# Reading an antibody interface with a YhbY family protein

We start with an antibody Fv that sits against helices and neighbouring loops of its target, a YhbY family RNA-binding protein from Erysipelothrix.

Here is the target: MLSNADKKKLRSIAHEEKAIVQIGKNGITDTVLESFENALLAHNLVKINLLKSAPVTTDDVAQVLVDQFSVDVISNVGRVLIVYRYNKEGRIII

And here is the starting design: VH: EVHLLESGGNLVQPGGSLRLSCAASGFLFEYAEMSWVRQAPGKGLEWVSGVGIDEGKTDYADAVKGRFTITRDNSKNTLYLQMNSLRAEDTAIYYCAKKVRINGVKVIDSWGQGTLVTVSS VL: DIQMTQSPSSLSASVGDRVTITCQASQDIGSNLAWYQQKPGKAPELRIYDADTLHTGVPSRFSGSGSGTDFTFTISSLQPEDIATYYCQQSYKSRLTFGPGTKVDIK

Predicted structure:
Amino acid sequence: MLSNADKKKLRSIAHEEKAIVQIGKNGITDTVLESFENALLAHNLVKINLLKSAPVTTDDVAQVLVDQFSVDVISNVGRVLIVYRYNKEGRIII
Amino acid sequence: EVHLLESGGNLVQPGGSLRLSCAASGFLFEYAEMSWVRQAPGKGLEWVSGVGIDEGKTDYADAVKGRFTITRDNSKNTLYLQMNSLRAEDTAIYYCAKKVRINGVKVIDSWGQGTLVTVSS
Amino acid sequence: DIQMTQSPSSLSASVGDRVTITCQASQDIGSNLAWYQQKPGKAPELRIYDADTLHTGVPSRFSGSGSGTDFTFTISSLQPEDIATYYCQQSYKSRLTFGPGTKVDIK
């Protein structure tokens, strides 16, 4: 589990990133799970935006990502989630 | 804490049927891919079947295709395996398994205790 | 389907010994390999994924290596609680397949 200092550093890095994954009216589907994995492999720090139409909460999405993808939750504010997964080949190594 | 508890294992004659259940808790069951894995006495692990979060997305090992049916009931947090036309080679401990994705790899991070199915005359 | 083999089928070693188990895939699977430990009478538990990455809470005496078709699992200093059967598992294809297992005992 990342320290509070590590999370603060990651939030600073993520501040300038735009959302890579959006969740809309269909919620979390098998296709969305594949999109999460593809995003985490390409960008080991991922910003996720939930559209107002999404039938799930950011807490639900965060729990799925922790349960299914072994991520650390960096920020969960409003409709925006930021998650990190260590990857030895990743751009961001903490 | 993730918990998986299998039930329904029994002694049955060849050609018979059984339905296995797996009660799940400690995670959002409806968003987890689930599998059944079996282990014959004194033998290794064999993947039997899997289901995605879309209950229509199922897959089966060749040895059980057409005889076994995996289903899920998200309202009851329960995974099922309907086993028909049972054969002696189906004798095994059947494990409920939760799949996860780590760095593009699908692995099983949680297993139940297993339930014993014995197919014998 | 991708077939997995393991060597040896069983071994006995003393406490403190280095133990090495190998696993081979029938085709190139990159690093898409996991190792499970199954203690007697218990369900399997994940120990290593992505060929060389320790799962959370796994002691540092466990390690994995390899890529492509040839993989190795190592216990640097065998402990009594490591008595188990060890299975490799490929995750390159959606139909998971396991190796036949390696039983590890203490002399």
């Amino acid at each position: 589990m990342l320290s509070n200092a590590d999370k603060k550093k990651l939030r600073s890095i993520a501040h300038e990133e735009k959302a890579i994954v959006q969740i809309g009216k269909n919620g979390i589907t098998d296709t969305v799970l594949e999109s999460f994995e593809n995003a985490l492999l390409a960008h080991n720090l991922v910003k996720i935006n939930l559209l107002k139409s999404a039938p799930v909460t950011t807490d639900d999405v965060a729990q799925v990502l922790v349960d299914q993808f072994s991520v650390d939750v960096i920020s969960n504010v409003g409709r925006v989630l930021i998650v990190y997964r260590y990857n030895k080949e990743g751009r961001i190594i903490i | 804490e993730v918990h998986l508890l299998e039930s329904g294992g029994n002694l049955v004659q060849p050609g018979g049927s059984l339905r296995l259940s797996c009660a799940a808790s400690g995670f959002l069951f409806e968003y987890a891919e689930m599998s059944w894995v079996r282990q014959a006495p004194g033998k290794g692990l064999e993947w039997v079947s899997g289901v995605g979060i879309d209950e229509g997305k199922t897959d089966y090992a060749d040895a059980v295709k057409g005889r076994f049916t995996i289903t899920r009931d998200n309202s009851k947090n329960t995974l099922y395996l309907q086993m028909n036309s049972l054969r002696a080679e189906d004798t095994a401990i059947y494990y409920c398994a939760k799949k996860v994705r780590i760095n593009g790899v699908k692995v099983i991070d949680s297993w139940g205790q297993g339930t014993l199915v014995t197919v014998s005359s | 389907d991708i077939q997995m083999t393991q060597s040896p089928s069983s071994l006995s070693a003393s406490v403190g010994d280095r133990v090495t188990i190998t696993c081979q895939a029938s085709q190139d699977i990159g690093s898409n390999l996991a190792w499970y430990q199954q203690k007697p009478g218990k369900a399997p538990e994940l120990r290593i994924y992505d060929a060389d990455t320790l799962h959370t809470g796994v002691p540092s005496r466990f390690s994995g290596s390899g890529s492509g078709t040839d993989f190795t699992f190592t216990i640097s200093s065998l402990q009594p609680e490591d008595i188990a059967t060890y299975y490799c598992q490929q995750s390159y294809k959606s139909r998971l397949t396991f190796g036949p297992g390696t039983k590890v005992d203490i002399k």

Every structure here is computed, and every effect reflects how a prediction model scores the interface, with nothing measured. H: and L: mark the antibody's heavy and light chains, each numbered sequentially, and residues without a prefix belong to the target.

The heavy chain makes most of the contacts. Its first binding loop, CDR-H1, lies against I28, Q63 and V64, while CDR-H2 covers I28, T29, D30 and L33. CDR-H3 reaches E34, E37, Q68, F69 and R85. From the light chain, L:D52 forms a salt bridge with K88. We compare each candidate with the current lead, initially this design.

## H:Y31→R

We begin in CDR-H1, where arginine replaces a tyrosine resting against I28 and V64. The candidate is predicted to bind far worse. No reliable pose emerges, but a flexible, charged side chain is plausibly a poor partner for these hydrophobic residues.

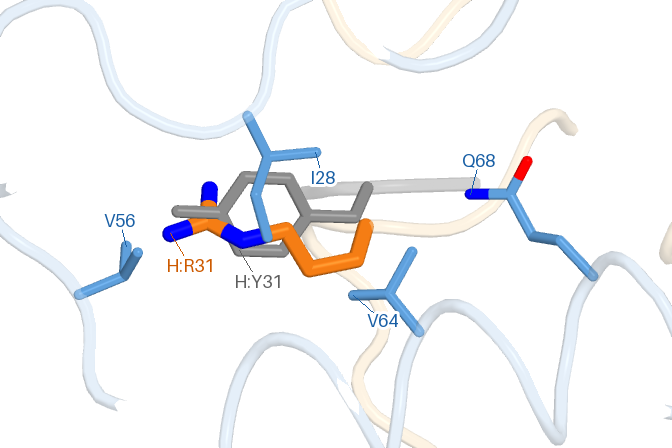
H:Y31→R, with the old side chain gray, the new one orange, and target residues I28, V56, V64 and Q68 blue. Only one of the repeated predictions is pictured each time, with dashes for its possible hydrogen bonds; the discussion ignores those that don't recur across predictions.

## H:Y31→T

What about threonine, small and uncharged, in place of that same ring on I28 and V64? Predicted binding is greatly reduced. The antibody's placement is uncertain again, suggesting that charge is not the whole problem: threonine probably cannot cover the patch.

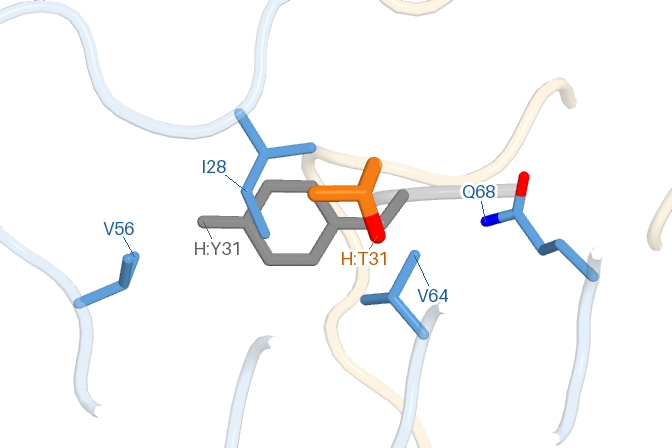
H:Y31→T beside I28, V56, V64 and Q68.

## H:V100→K and H:I102→L

In CDR-H3, lysine replaces a valine lying against Q68, and leucine replaces an isoleucine that brushes E37, S70 and R85. Predicted binding is essentially unchanged, so we keep the starting design. H:K100 retains the Q68 contact and hydrogen-bonds to S70, which H:L102 grazes. The new bond may only repay the cost of displacing water.

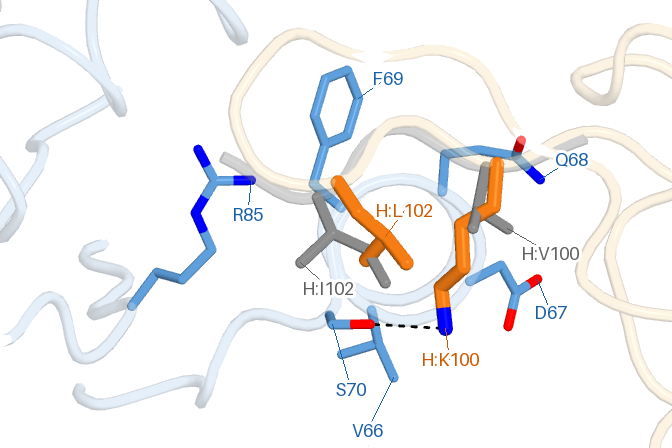
H:V100→K and H:I102→L near Q68, F69, S70 and R85.

## H:F27→S and H:Y31→N

Two CDR-H1 rings become small polar residues: H:F27, which skims Q63 and D67, and H:Y31, which covers I28 and V64. The predicted effect is strongly negative, and there is no dependable pose to inspect. Given the earlier single swaps, losing the tyrosine could be explanation enough.

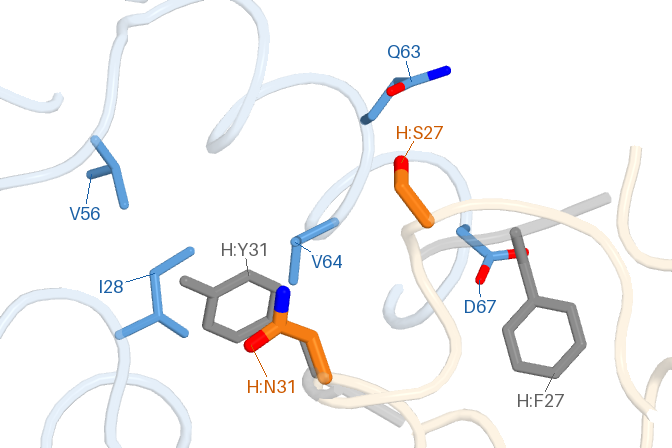
H:F27→S and H:Y31→N with I28, Q63, V64 and D67.

## H:D54→E and H:N103→G

Now we lengthen a CDR-H2 aspartate whose backbone bonds to D30, and remove a CDR-H3 side chain that hydrogen-bonds to R85. This candidate is predicted to bind better and becomes the current lead.

H:E54 keeps its backbone bond, presses against D30 and bonds to that residue's backbone, although the like charges remain close. H:G103 only brushes E37 and R85. Elsewhere, the H:Y31 backbone gains a bond to Q68, while H:K57 loses its packing against D30. Extra reach or a more flexible loop may help, but we cannot separate the two.

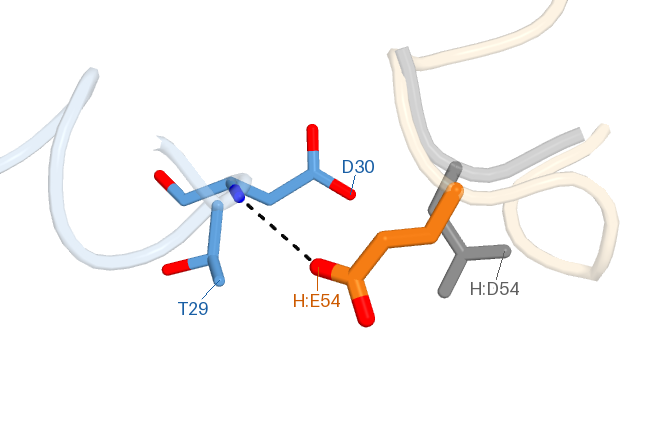
H:D54→E beside T29 and D30.

## H:A32→L and H:G103→L

Next, leucines replace two small residues: H:A32, in light contact with Q68, and H:G103, at the edge of E37 and R85. The candidate is far inferior by the score. It cannot be placed with confidence, so crowding at either site is only a guess.

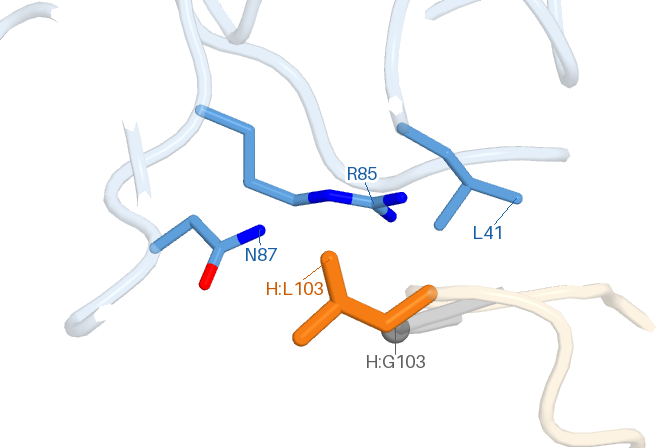
H:G103→L with L41, R85 and N87.

## H:Y31→N and H:I53→R

Asparagine replaces the tyrosine on I28 and V64, while arginine replaces a CDR-H2 isoleucine nestled among I28, T29, D30 and L33. This pair is predicted to bind much more weakly. No trustworthy pose results. Both swaps probably sacrifice hydrophobic contact, though the tyrosine's loss alone might account for the drop.

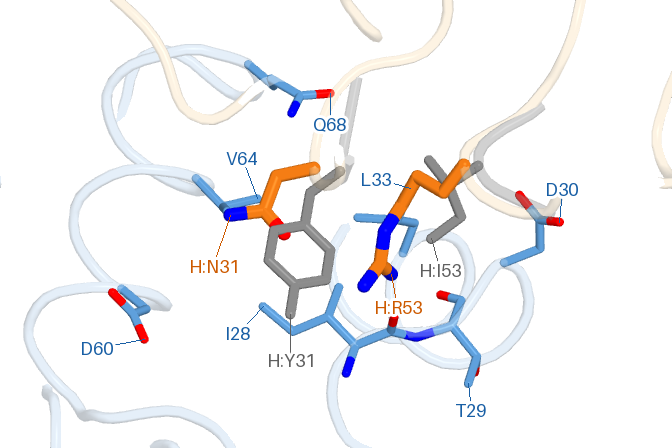
H:Y31→N and H:I53→R, overlaid on the earlier design's pose, with I28, T29, D30, L33 and V64.

## H:V100→I and H:I102→L

Back in CDR-H3, the valine against Q68 grows into isoleucine, and the isoleucine grazing S70 becomes leucine. Predicted binding is improved, and we carry both swaps forward.

H:I100 stays against Q68, and H:L102 skims F69, S70 and R85. H:F27 and the H:L28 backbone now engage D67, and H:K57 forms a salt bridge with D30, while the H:Y31 bond to Q68 and the H:I53 contact with I28 drop away. The earlier pairing of leucine with lysine was neutral, which hints that H:100 prefers hydrophobic bulk, although the lead has changed since.

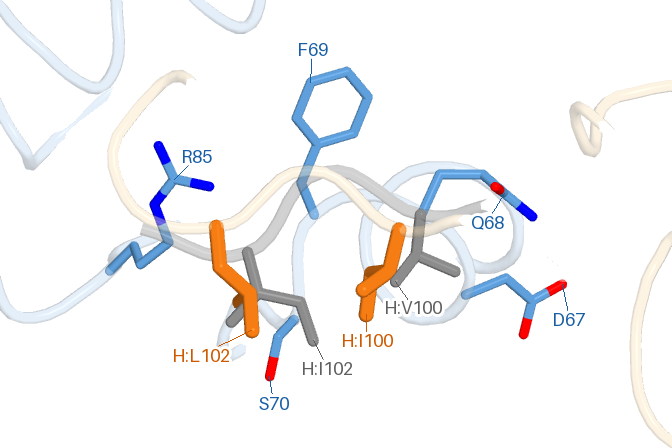
H:V100→I and H:I102→L near D67, Q68, F69, S70 and R85.

## H:I53→L and H:G104→W

Leucine replaces the isoleucine against T29 and L33, and tryptophan replaces a CDR-H3 glycine whose backbone bonds to E37. Predicted binding is sharply reduced. H:L53 merely brushes D30 and L33, and H:E54 loses some of its hold on D30. H:W104 reaches L41, but the E37 bond is gone. Either the altered branching or the bulky ring could be disturbing the fit.

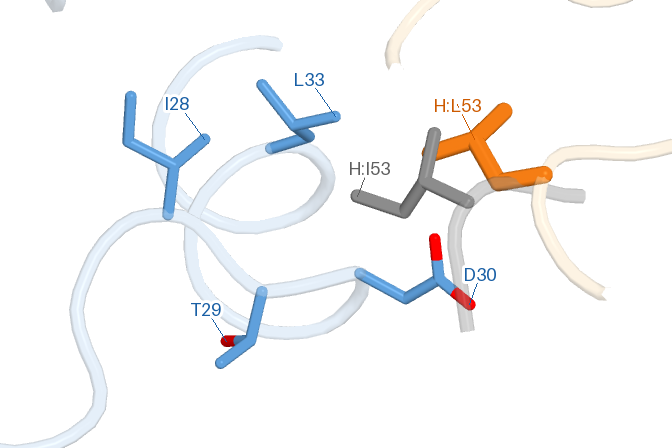
H:I53→L among I28, T29, D30 and L33.

## H:G103→R and L:S31→T

The glycine skirting E37, L41 and R85 becomes arginine, and a CDR-L1 serine with no lasting target contact becomes threonine. The predicted effect is negative. H:R103 adds only glancing contacts with N87 and K88, and L:T31 stays unengaged, though H:I53 regains I28. Perhaps the loop prefers glycine's flexibility, which would fit the asparagine and leucine results too.

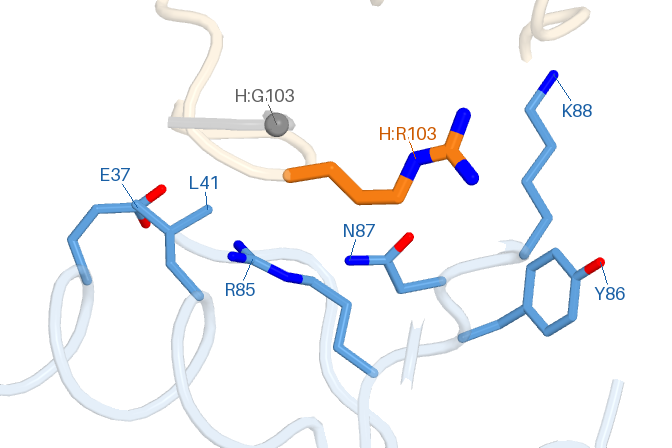
H:G103→R with E37, L41, R85, N87 and K88.

## H:G26→R

At the start of CDR-H1, arginine replaces a glycine that just reaches D67. Predicted binding stays about the same, and the lead stands. The arginine finds no steady partner despite the nearby acid, so it probably faces solvent.

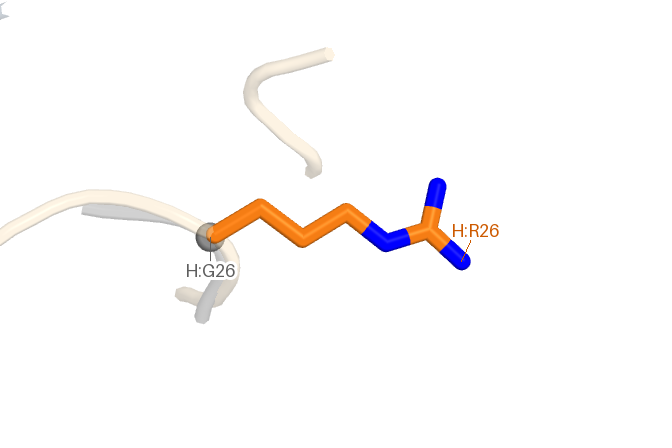
H:G26→R, with no target residue close enough to draw.

## H:R101→F

This CDR-H3 arginine lies across L33, E37 and F69, forms a salt bridge with E34, and makes backbone bonds to Q68 and R85. What does phenylalanine do here? It is predicted to bind more tightly, giving us a new lead.

H:F101 gives up the salt bridge but keeps the other contacts. Elsewhere, H:K98 and the H:K99 backbone gain bonds to Q68, and L:D50 pairs with K88. The site likely values a hydrophobic surface against L33 and F69 more than a charge.

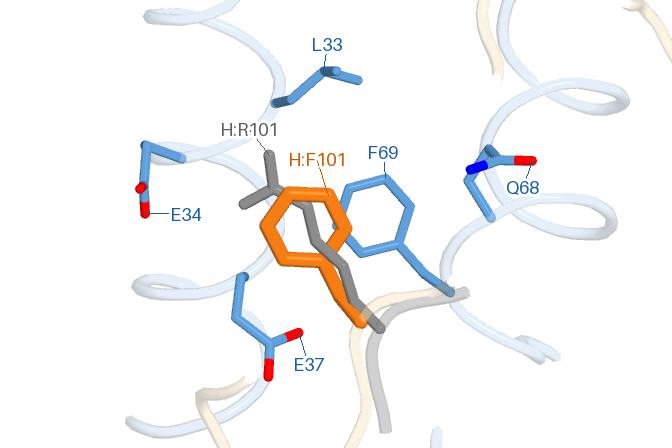
H:R101→F among L33, E34, E37, Q68 and F69.

## L:Y92→F

In CDR-L3, we take the hydroxyl off a tyrosine that has no persistent target contact. The predicted effect is neutral, and the swap is left behind. L:F92 is equally uninvolved. The salt bridge from L:D50 to K88 disappears without evident cost.

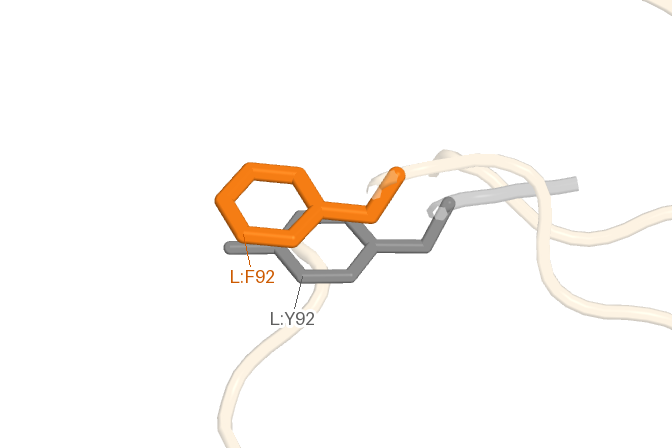
L:Y92→F, with no target residue within drawing range.

## H:L28→V and H:K57→R

Valine shortens a CDR-H1 leucine resting on D60 and Q63, and arginine replaces a CDR-H2 lysine that by now only grazes D30. The candidate is inferior by the score.

H:V28 contacts Q63 and V64 and keeps the backbone bond to D67, while H:R57 forms a salt bridge with D30. However, H:K98 loses its bond to Q68, and L:D50 its bridge to K88. Those losses, or the shorter reach of valine, may outweigh the new charge pair.

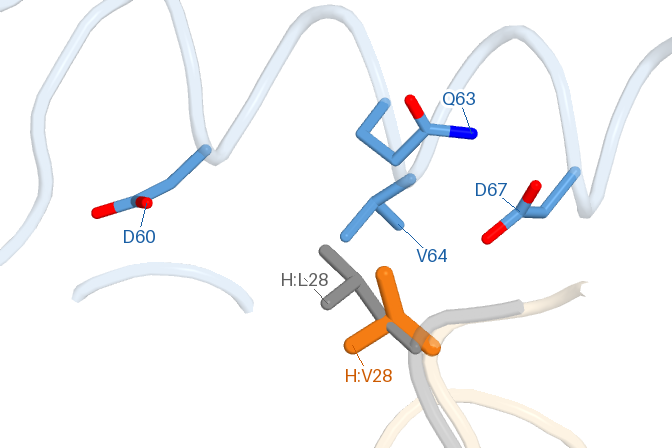
H:L28→V beside D60, Q63, V64 and D67.

## H:E33→Q and L:N32→Y

Glutamine replaces a CDR-H1 glutamate close to the likewise negative D30, and tyrosine replaces a CDR-L1 asparagine without a stable target contact. The predicted effect is positive, and both swaps join the lead.

H:Q33 hydrogen-bonds to D30 and leans on the target's L33, while L:Y32 remains unengaged. Backbone bonds return from H:Y31 to Q68 and from H:I53 and H:E54 to D30, as some contacts with D67 fade. Relief of charge repulsion is the likeliest explanation, though neither swap is tested alone.

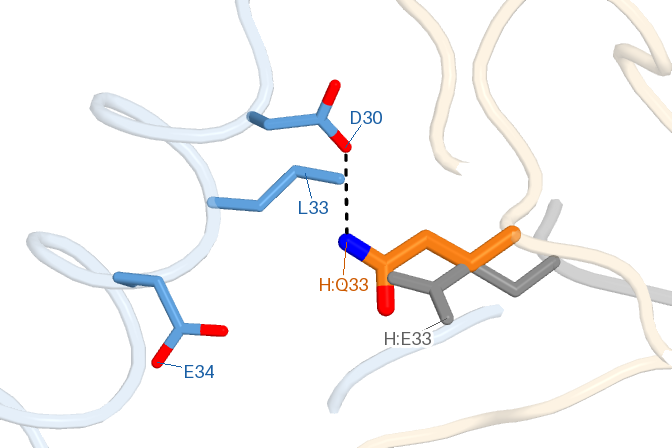
H:E33→Q with target residues D30, L33 and E34.

## H:K57→N and H:K99→F

Asparagine replaces the lysine brushing D30, and phenylalanine replaces a CDR-H3 lysine brushing Q68. This candidate is predicted to bind worse. H:N57 hydrogen-bonds to D30, but H:E54 loses its packing there, and H:K106 loses a salt bridge with E34. Either swap may be unsettling its neighbours.

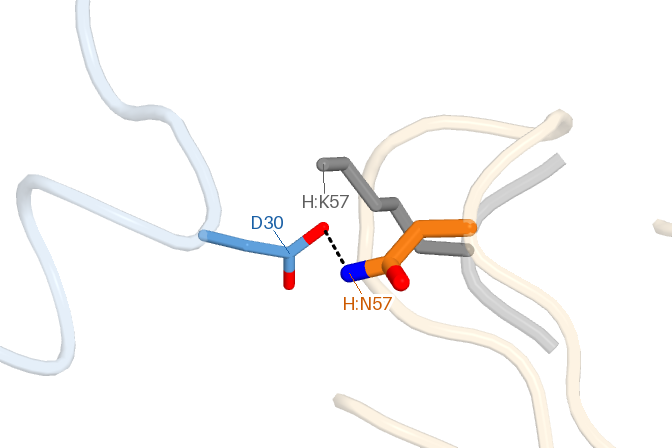
H:K57→N beside D30.

## What this target asks of a binder

The best design overall carries H:E33→Q, H:D54→E, H:V100→I, H:R101→F, H:I102→L, H:N103→G and L:N32→Y. It is predicted to bind far better than the start, with a confidently modelled interface.

Here is its sequence: VH: EVHLLESGGNLVQPGGSLRLSCAASGFLFEYAQMSWVRQAPGKGLEWVSGVGIEEGKTDYADAVKGRFTITRDNSKNTLYLQMNSLRAEDTAIYYCAKKIFLGGVKVIDSWGQGTLVTVSS VL: DIQMTQSPSSLSASVGDRVTITCQASQDIGSYLAWYQQKPGKAPELRIYDADTLHTGVPSRFSGSGSGTDFTFTISSLQPEDIATYYCQQSYKSRLTFGPGTKVDIK

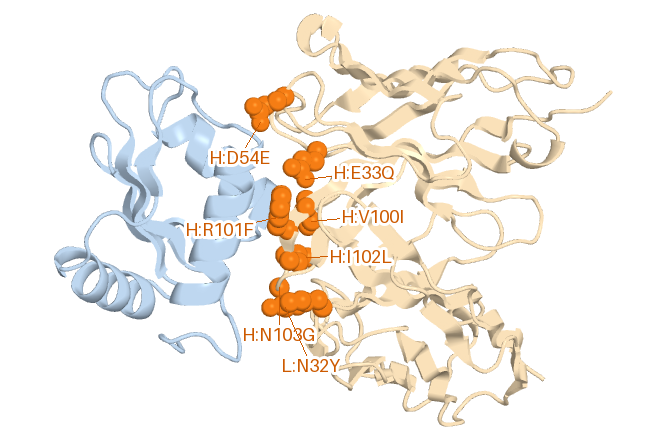
The whole final complex, with the target pale blue, the antibody pale orange and the changed side chains as orange spheres.

So what do we take away? The predictions favor hydrophobic anchors: tyrosine at H:31 over I28 and V64, and phenylalanine at H:101 against L33 and F69. With less certainty, because the evidence comes from paired swaps, they favor isoleucine at H:53 and H:100, and leucine at H:28.

Around D30, the preferred combination is neutral glutamine at H:33 and a glutamate at H:54 that reaches the target's backbone. In CDR-H3, it is glycine at H:103 and H:104. Salt bridges complete the modelled interface, joining H:K98 to D67, H:K106 to E34, and L:D50 and L:D52 to K88.

The predictions argue against small polar or charged replacements for H:Y31 and, more tentatively, against bulk at those glycines. They also caution against chasing an extra hydrogen bond or salt bridge at the expense of the fit around it.